User: This site on ferredoxin from Streptomyces vinaceus mixes aromatic side chains with acidic and basic ones. How can a nanobody cover the oily patches while still satisfying the charges?
Target: MITPYWDPMPTARRLLSLEGAPYATFGTPVFQGEWADRNWRNVPGPFYGADTDCMQFGRDHAPGHVAFDDFHEFVYRQPVNERETEALVTAAGWEPYNNYAWDGDAHWTVEGVRTWWRERGRVREWAVAAAAEWSSYTENPSSEPQDHPVLG
Starting nanobody: QVQLVESGGGLVQAGGSLRLSCAASERTDSFYAAGWFRQAPGKEREFVAAILWSNDRTDYADSVKGRFTISRDNNKNTISLQMNSLKPEDTAVYYCAARMKSTGFTEEPFPLHWGQGTQVTVSS

Backbone model:
């Protein structure tokens, strides 16, 4: 299904301008991540995870948008409506370093997006390997390996 | 279900030391990450330290670097926070948190577990 482009930035700016800073769980500003520190697994778009901590709070708040590697979080699906934008802003505010960022549109170039598309199989291959490894951590593992949903 | 119980808090003079301990009801070798957080009255929750099980990497808040050390002991099922050179601004309730290993994707993971908290008071 083809979905029209939807710009999350007006919603995100509105939410972060609310009196009392309700999304700033670990203080303000919420988005302090740097492009140079971005997780290589981030998909193109305005939001990305950078040098985040390892506690995975973002996944608890926006599991349809953020995931983690062995250490850092990343955005695997950009928000496409106000509800999803609120979830992602909530996840970013729950990151203890405030190291999510929202300036991805200022950094992604046409060539950068084309390169990401060409190489996006790397993220899928990583996700398959990680899912197999993580399945082996369960206390009572299945006798069959489980393929978990690949980022998509 | 993992239960986390903090101990070792108390009253200490500035410049002193305390060792916080977080006892887990399950084997800690199945943990993915653990951390310490703190909150003082009227202040927002603050990150203190975290440790990743896969490679023992640690992270510290700038305000505690060089003074605090997070560690784990899988034989004792504990996560510890050694706090040295304590300052009055370290006064807070300290919480242990831990995350069990999970598949990590869009599936519902093992929940994040929090301890009940232990009070640390640093007098000047």
């Amino acid at each position: 299904m083809i979905t029209p482009y939807w710009d999350p930035m007006p919603t995100a700016r509105r939410l972060l301008s609310l009196e009392g800073a309700p999304y700033a769980t670990f203080g303000t500003p919420v988005f302090q991540g740097e492009w140079a520190d971005r997780n290589w697994r981030n998909v193109p778009g305005p939001f990305y995870g950078a040098d985040t901590d390892c506690m995975q709070f973002g996944r608890d708040h926006a599991p349809g948008h953020v995931a983690f590697d062995d250490f850092h979080e990343f955005v695997y699906r950009q928000p496409v409506n106000e509800r999803e934008t609120e979830a992602l802003v909530t996840a970013a505010g729950w990151e203890p370093y405030n190291n999510y960022a929202w300036d991805g549109d200022a950094h992604w170039t046409v060539e950068g997006v084309r390169t990401w598309w060409r190489e996006r199989g790397r993220v899928r291959e990583w996700a398959v390997a990680a899912a197999a490894e993580w399945s082996s951590y369960t206390e009572n593992p299945s006798s069959e390996p489980q393929d978990h949903p690949v980022l998509g | 279900q993992v239960q986390l119980v903090e101990s070792g808090g108390g009253l200490v003079q500035a410049g002193g030391s305390l060792r916080l301990s977080c006892a887990a009801s399950e084997r800690t070798d199945s943990f993915y990450a653990a951390g310490w957080f703190r909150q003082a009255p009227g202040k927002e929750r603050e990150f203190v330290a975290a440790i990743l099980w896969s490679n023992d990497r640690t992270d510290y808040a700038d305000s505690v670097k060089g003074r605090f050390t997070i560690s784990r002991d899988n034989n004792k099922n504990t996560i510890s926070l050694q706090m040295n050179s304590l300052k009055p601004e370290d006064t807070a309730v300290y919480y242990c948190a831990a995350r069990m290993k999970s598949t990590g994707f869009t599936e519902e993971p093992f929940p994040l577990h929090w301890g009940q908290g232990t009070q640390v008071t640093v007098s000047s």

Reply: Burying a charge costs it its water, so a polar partner usually has to compensate. All structures and binding effects here are computed, not measured at the bench. Numbering runs sequentially along each chain, without an antibody scheme.

User: What comes of L52R in CDR2 with F105L in CDR3?

Reply: The design scores above the start and becomes the current lead. Arg52 trades leucine's contact with target Phe71 for a salt bridge and backbone hydrogen bond to target Asp70. Leu105 leaves target Ala127 and Ala131 and just grazes Tyr137. The pose shifts too, and neither replacement can be credited alone.

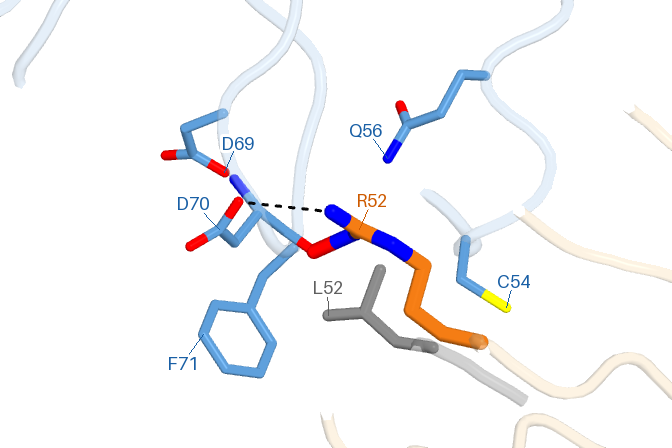
L52R near target Cys54, Asp70 and Phe71, with the old side chain gray, the new one orange and target residues blue. Each close-up shows one of several predicted models, with close polar atoms joined by dashes; some don't hold up in repeat predictions, and the text doesn't count them.

User: And D59S in CDR2 with L112V in CDR3?

Reply: This ranks far worse than the current lead, with no reliable pose. Binder Asp59 normally hydrogen-bonds to target Tyr97 and the Cys54 backbone, while Leu112 rests on target Phe57. Either shorter side chain may fall out of reach.

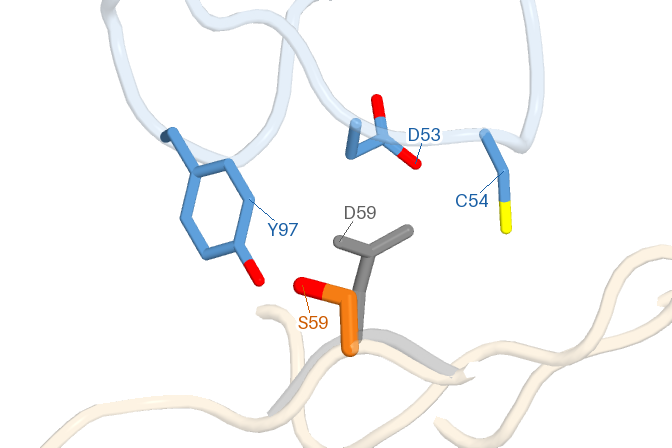
D59S overlaid on the earlier pose, near target Asp53, Cys54 and Tyr97.

User: What about R52S with G104D in CDR3?

Reply: The pair ranks better and becomes the current lead. Ser52 keeps contact with target Cys54 but gives up the salt bridge, while binder Tyr32 and Asn55 gain hydrogen bonds to target Asp70. Asp104 finds no lasting partner, where glycine brushed target Tyr137 and Thr138.

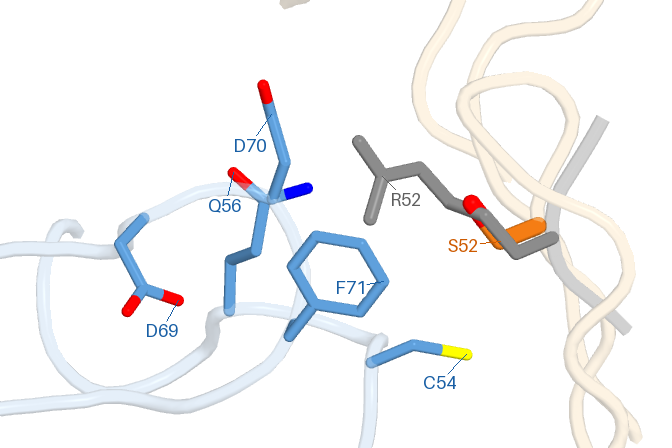
R52S near target Cys54, Asp70 and Phe71.

User: Suppose S52R is made alone?

Reply: It scores far below the current lead. The salt bridge to target Asp70 returns, but binder Tyr32, Phe37 and Arg57 lose contacts with target Asp70, Met55 and Asp53, respectively. With Asp104 present, a small residue at 52 seems to let its neighbours settle better.

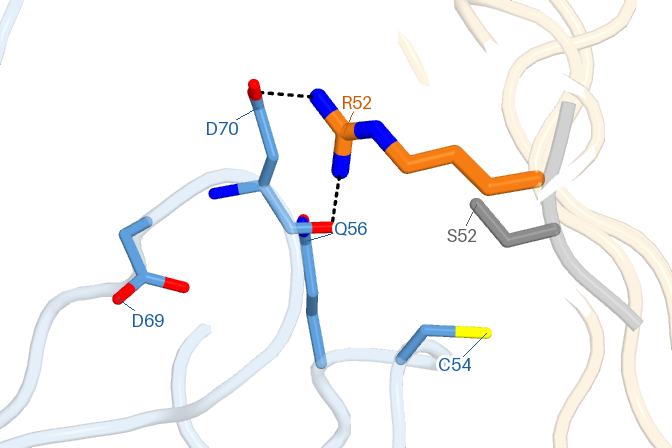
S52R near target Cys54, Gln56 and Asp70.

User: How do G35L in CDR1 and R57A in CDR2 fare?

Reply: They rank far worse, and the placement becomes uncertain. Alanine cannot reproduce binder Arg57's hydrogen bonds to the backbone of target Thr52 and Phe71. Leucine may also crowd target Met55, which Gly35 only skims.

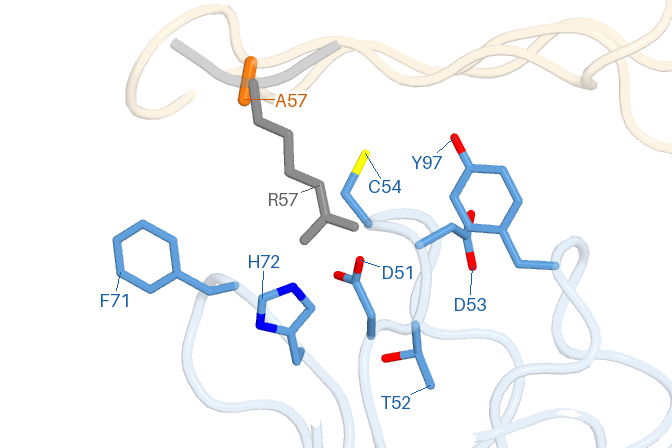
R57A overlaid on the earlier pose, near target Thr52, Asp53 and Phe71.

User: And R99H with T106R, both in CDR3?

Reply: The design falls far below the current lead, without a dependable pose. Binder Arg99 forms a salt bridge with target Asp60 and hydrogen-bonds to the Met55 and Gln56 backbone, a network that the shorter, mostly neutral histidine probably cannot span. Thr106 has no stable contact to lose, though arginine there could contribute.

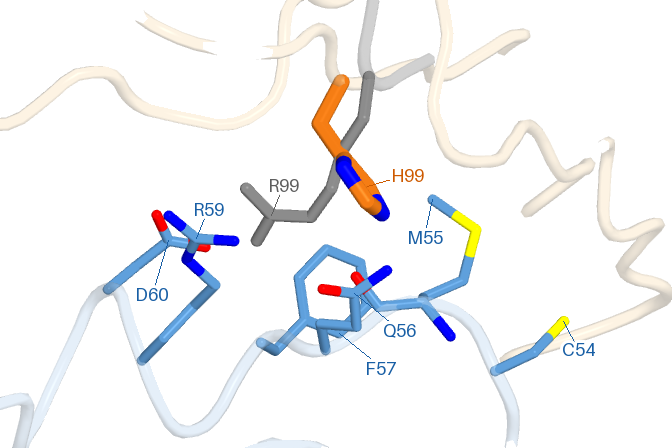
R99H overlaid on the earlier pose, near target Met55, Gln56 and Asp60.

User: What do E107D and P109V do in CDR3?

Reply: Together they rank far worse. Asp107 loses glutamate's faint contact with target Asn140. Pro109's backbone hydrogen bond to target Arg59 gives way to valine's glancing contact with target Asp60, and the pose moves. Proline's rigidity may help shape this loop.

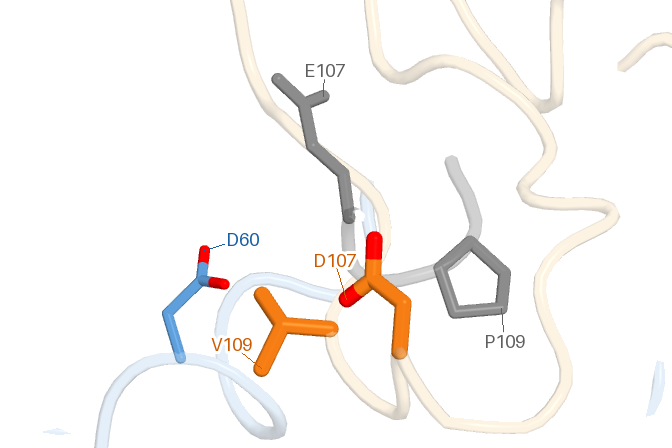
P109V and E107D near target Asp60, with the old binder overlaid on the new pose.

User: How about F110L in CDR3?

Reply: It scores far below the current lead. Phe110 lies against target Trp134 and Tyr137, whereas leucine only brushes target Asp60, and other contacts rearrange. Hydrophobicity alone appears insufficient without a ring's size and shape.

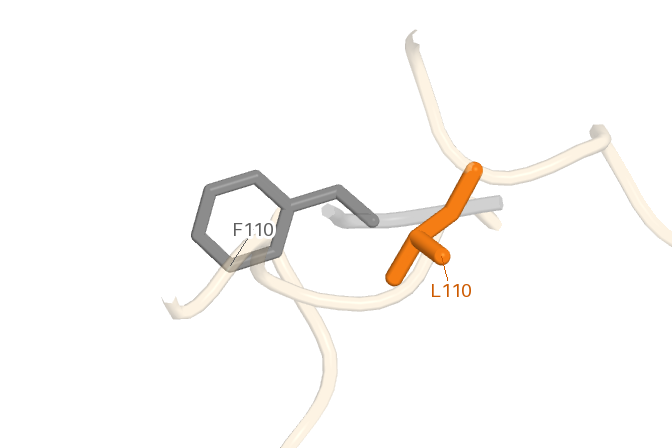
F110L, with the old binder overlaid on the new pose and no target residue close enough to draw.

User: What happens with R99S?

Reply: The design ranks far worse and cannot be placed with confidence. This isolates binder position 99: serine has neither the length nor the charge for arginine's salt bridge to target Asp60.

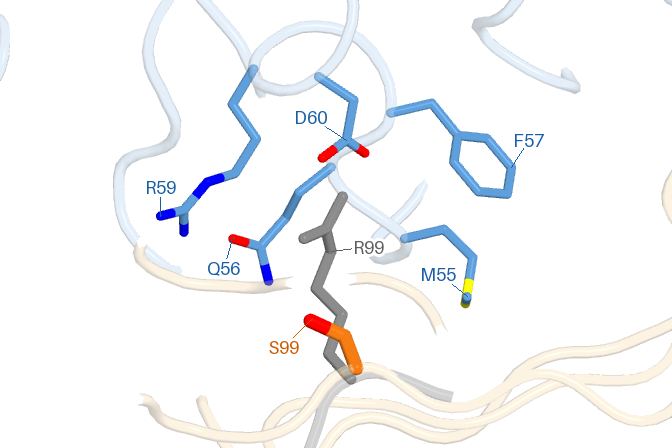
R99S overlaid on the earlier pose, near target Met55, Gln56 and Asp60.

User: And N55Y in CDR2 with L112Y?

Reply: These score far below the current lead, leaving the pose in doubt. Binder Asn55 hydrogen-bonds to the target Asp70 backbone and touches Phe71, while Leu112 meets target Phe57. Tyrosine may be too bulky at either spot.

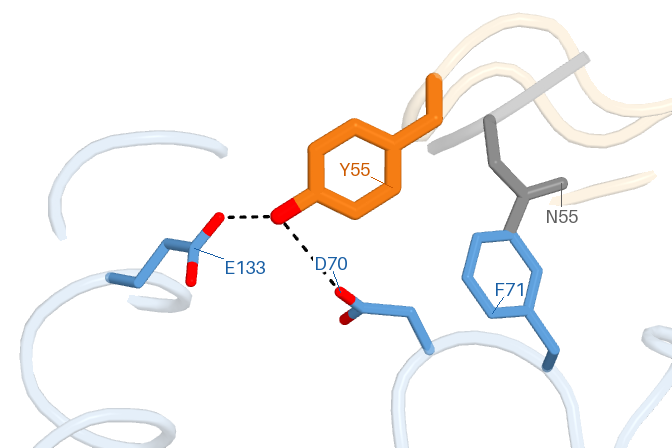
N55Y near target Asp70 and Phe71.

User: What does R99N give?

Reply: It ranks far worse, with no settled pose. Asparagine can donate hydrogen bonds, but it is neutral and probably too short to link target Asp60 with the Met55 and Gln56 backbone.

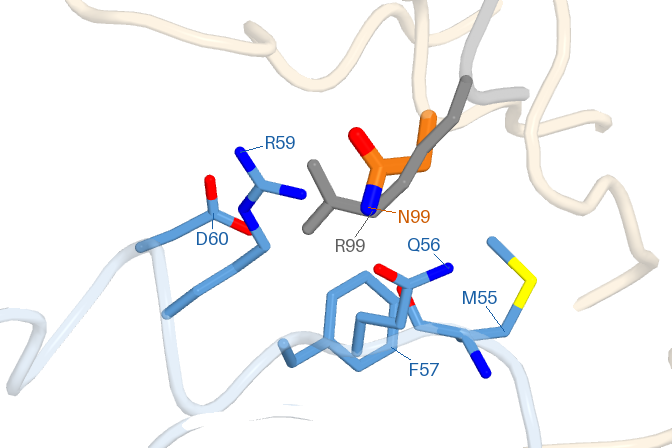
R99N overlaid on the earlier pose, near target Met55, Gln56 and Asp60.

User: And S54G in CDR2 with R99Q?

Reply: The result scores far below the current lead, and its pose is unreliable. Binder Ser54 only grazes target Asp70, though glycine could loosen the loop. Glutamine is longer than asparagine but still cannot form the salt bridge to target Asp60.

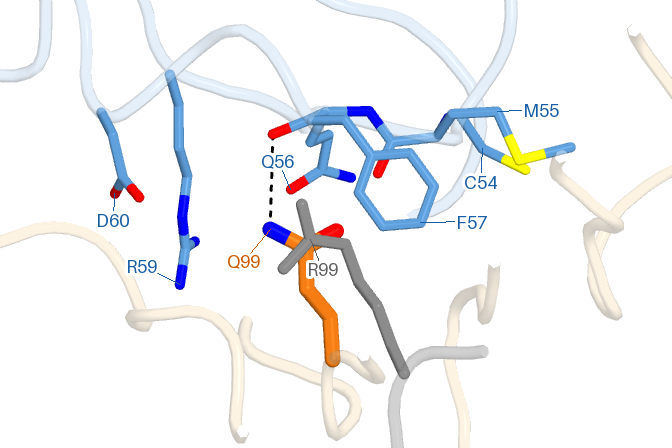
R99Q near target Met55, Gln56 and Asp60.

User: What about F110Y?

Reply: This design ranks better and becomes the current lead. Tyr110 exchanges packing on target Trp134 and Tyr137 for a hydrogen bond to target Glu133, while binder Glu108 and Lys101 pick up those two rings. Tyrosine plausibly works by keeping the aromatic shape and offering the acid a hydroxyl.

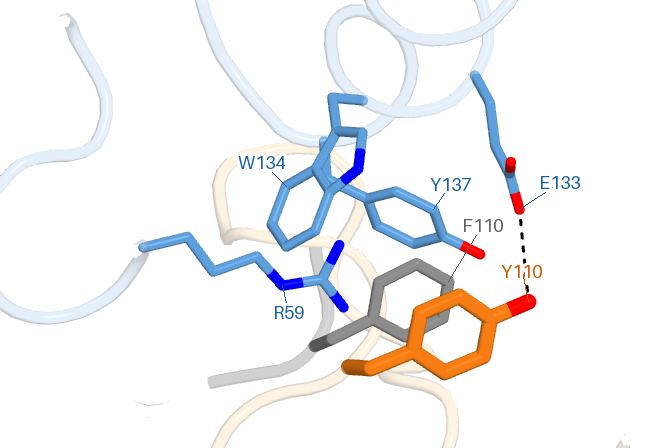
F110Y near target Glu133, Trp134 and Tyr137.

User: How does R99Y with K101H in CDR3 compare?

Reply: It scores far below the current lead, with no trustworthy placement. Tyrosine lacks Arg99's charge for target Asp60, and histidine may not reproduce Lys101's contact with target Tyr137. Their effects cannot be separated.

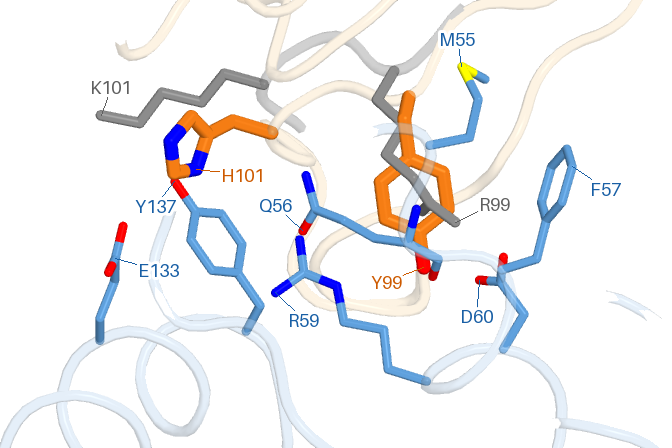
R99Y and K101H overlaid on the earlier pose, near target Gln56, Asp60 and Tyr137.

User: And A50L with S52R in CDR2?

Reply: The pair ranks far worse. Leu50 keeps alanine's contact with target Met55 and adds Asp53, while Arg52 touches target Cys54 and Phe71 without a salt bridge. Binder Phe37 loses target Met55, and Asn55 loses its bond to target Asp70. The added bulk may displace these neighbours.

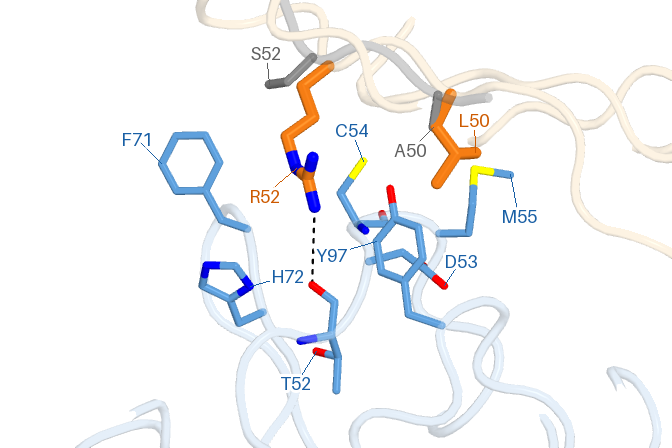
S52R and A50L near target Asp53, Cys54, Met55 and Phe71.

User: Which design is best overall?

Reply: The one carrying L52S, G104D, F105L and F110Y, which ranks far better than the start and has a confidently predicted interface.
Final nanobody: QVQLVESGGGLVQAGGSLRLSCAASERTDSFYAAGWFRQAPGKEREFVAAISWSNDRTDYADSVKGRFTISRDNNKNTISLQMNSLKPEDTAVYYCAARMKSTDLTEEPYPLHWGQGTQVTVSS

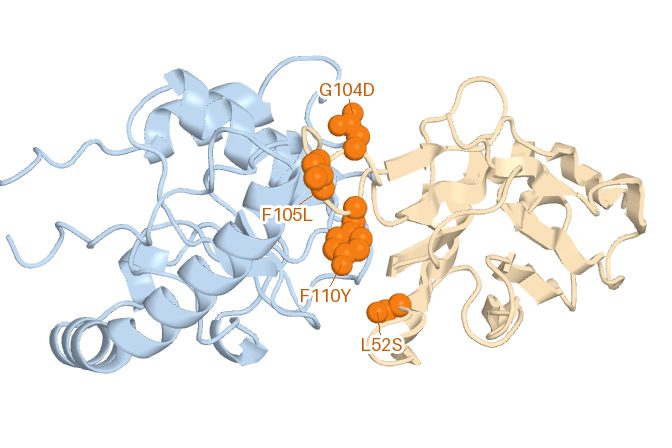
The whole final complex, with the target pale blue, the binder pale orange and side chains that differ from the start as orange spheres.

User: So what does this target want from a binder?

Reply: The predictions favor a long, positive side chain at binder position 99, where arginine joins target Asp60 to the Met55 and Gln56 backbone. They favor an aromatic ring at 110, ideally tyrosine facing target Glu133, and a small serine at 52 beside target Cys54.

Other modelled contacts are less directly tested. Binder Phe37, Phe47, Leu112 and Trp114 cover the hydrophobic surface around target Phe26, Phe57 and Tyr97. Binder Asn55, Arg57 and Asp59 hydrogen-bond to target backbone, while Lys101, Leu105 and Pro109 meet target Tyr137.

The predictions argue against replacing binder Arg99, putting leucine at 110 or adding bulk around 50 and 52. Even a new salt bridge can accompany weaker predicted binding when neighbouring contacts are lost.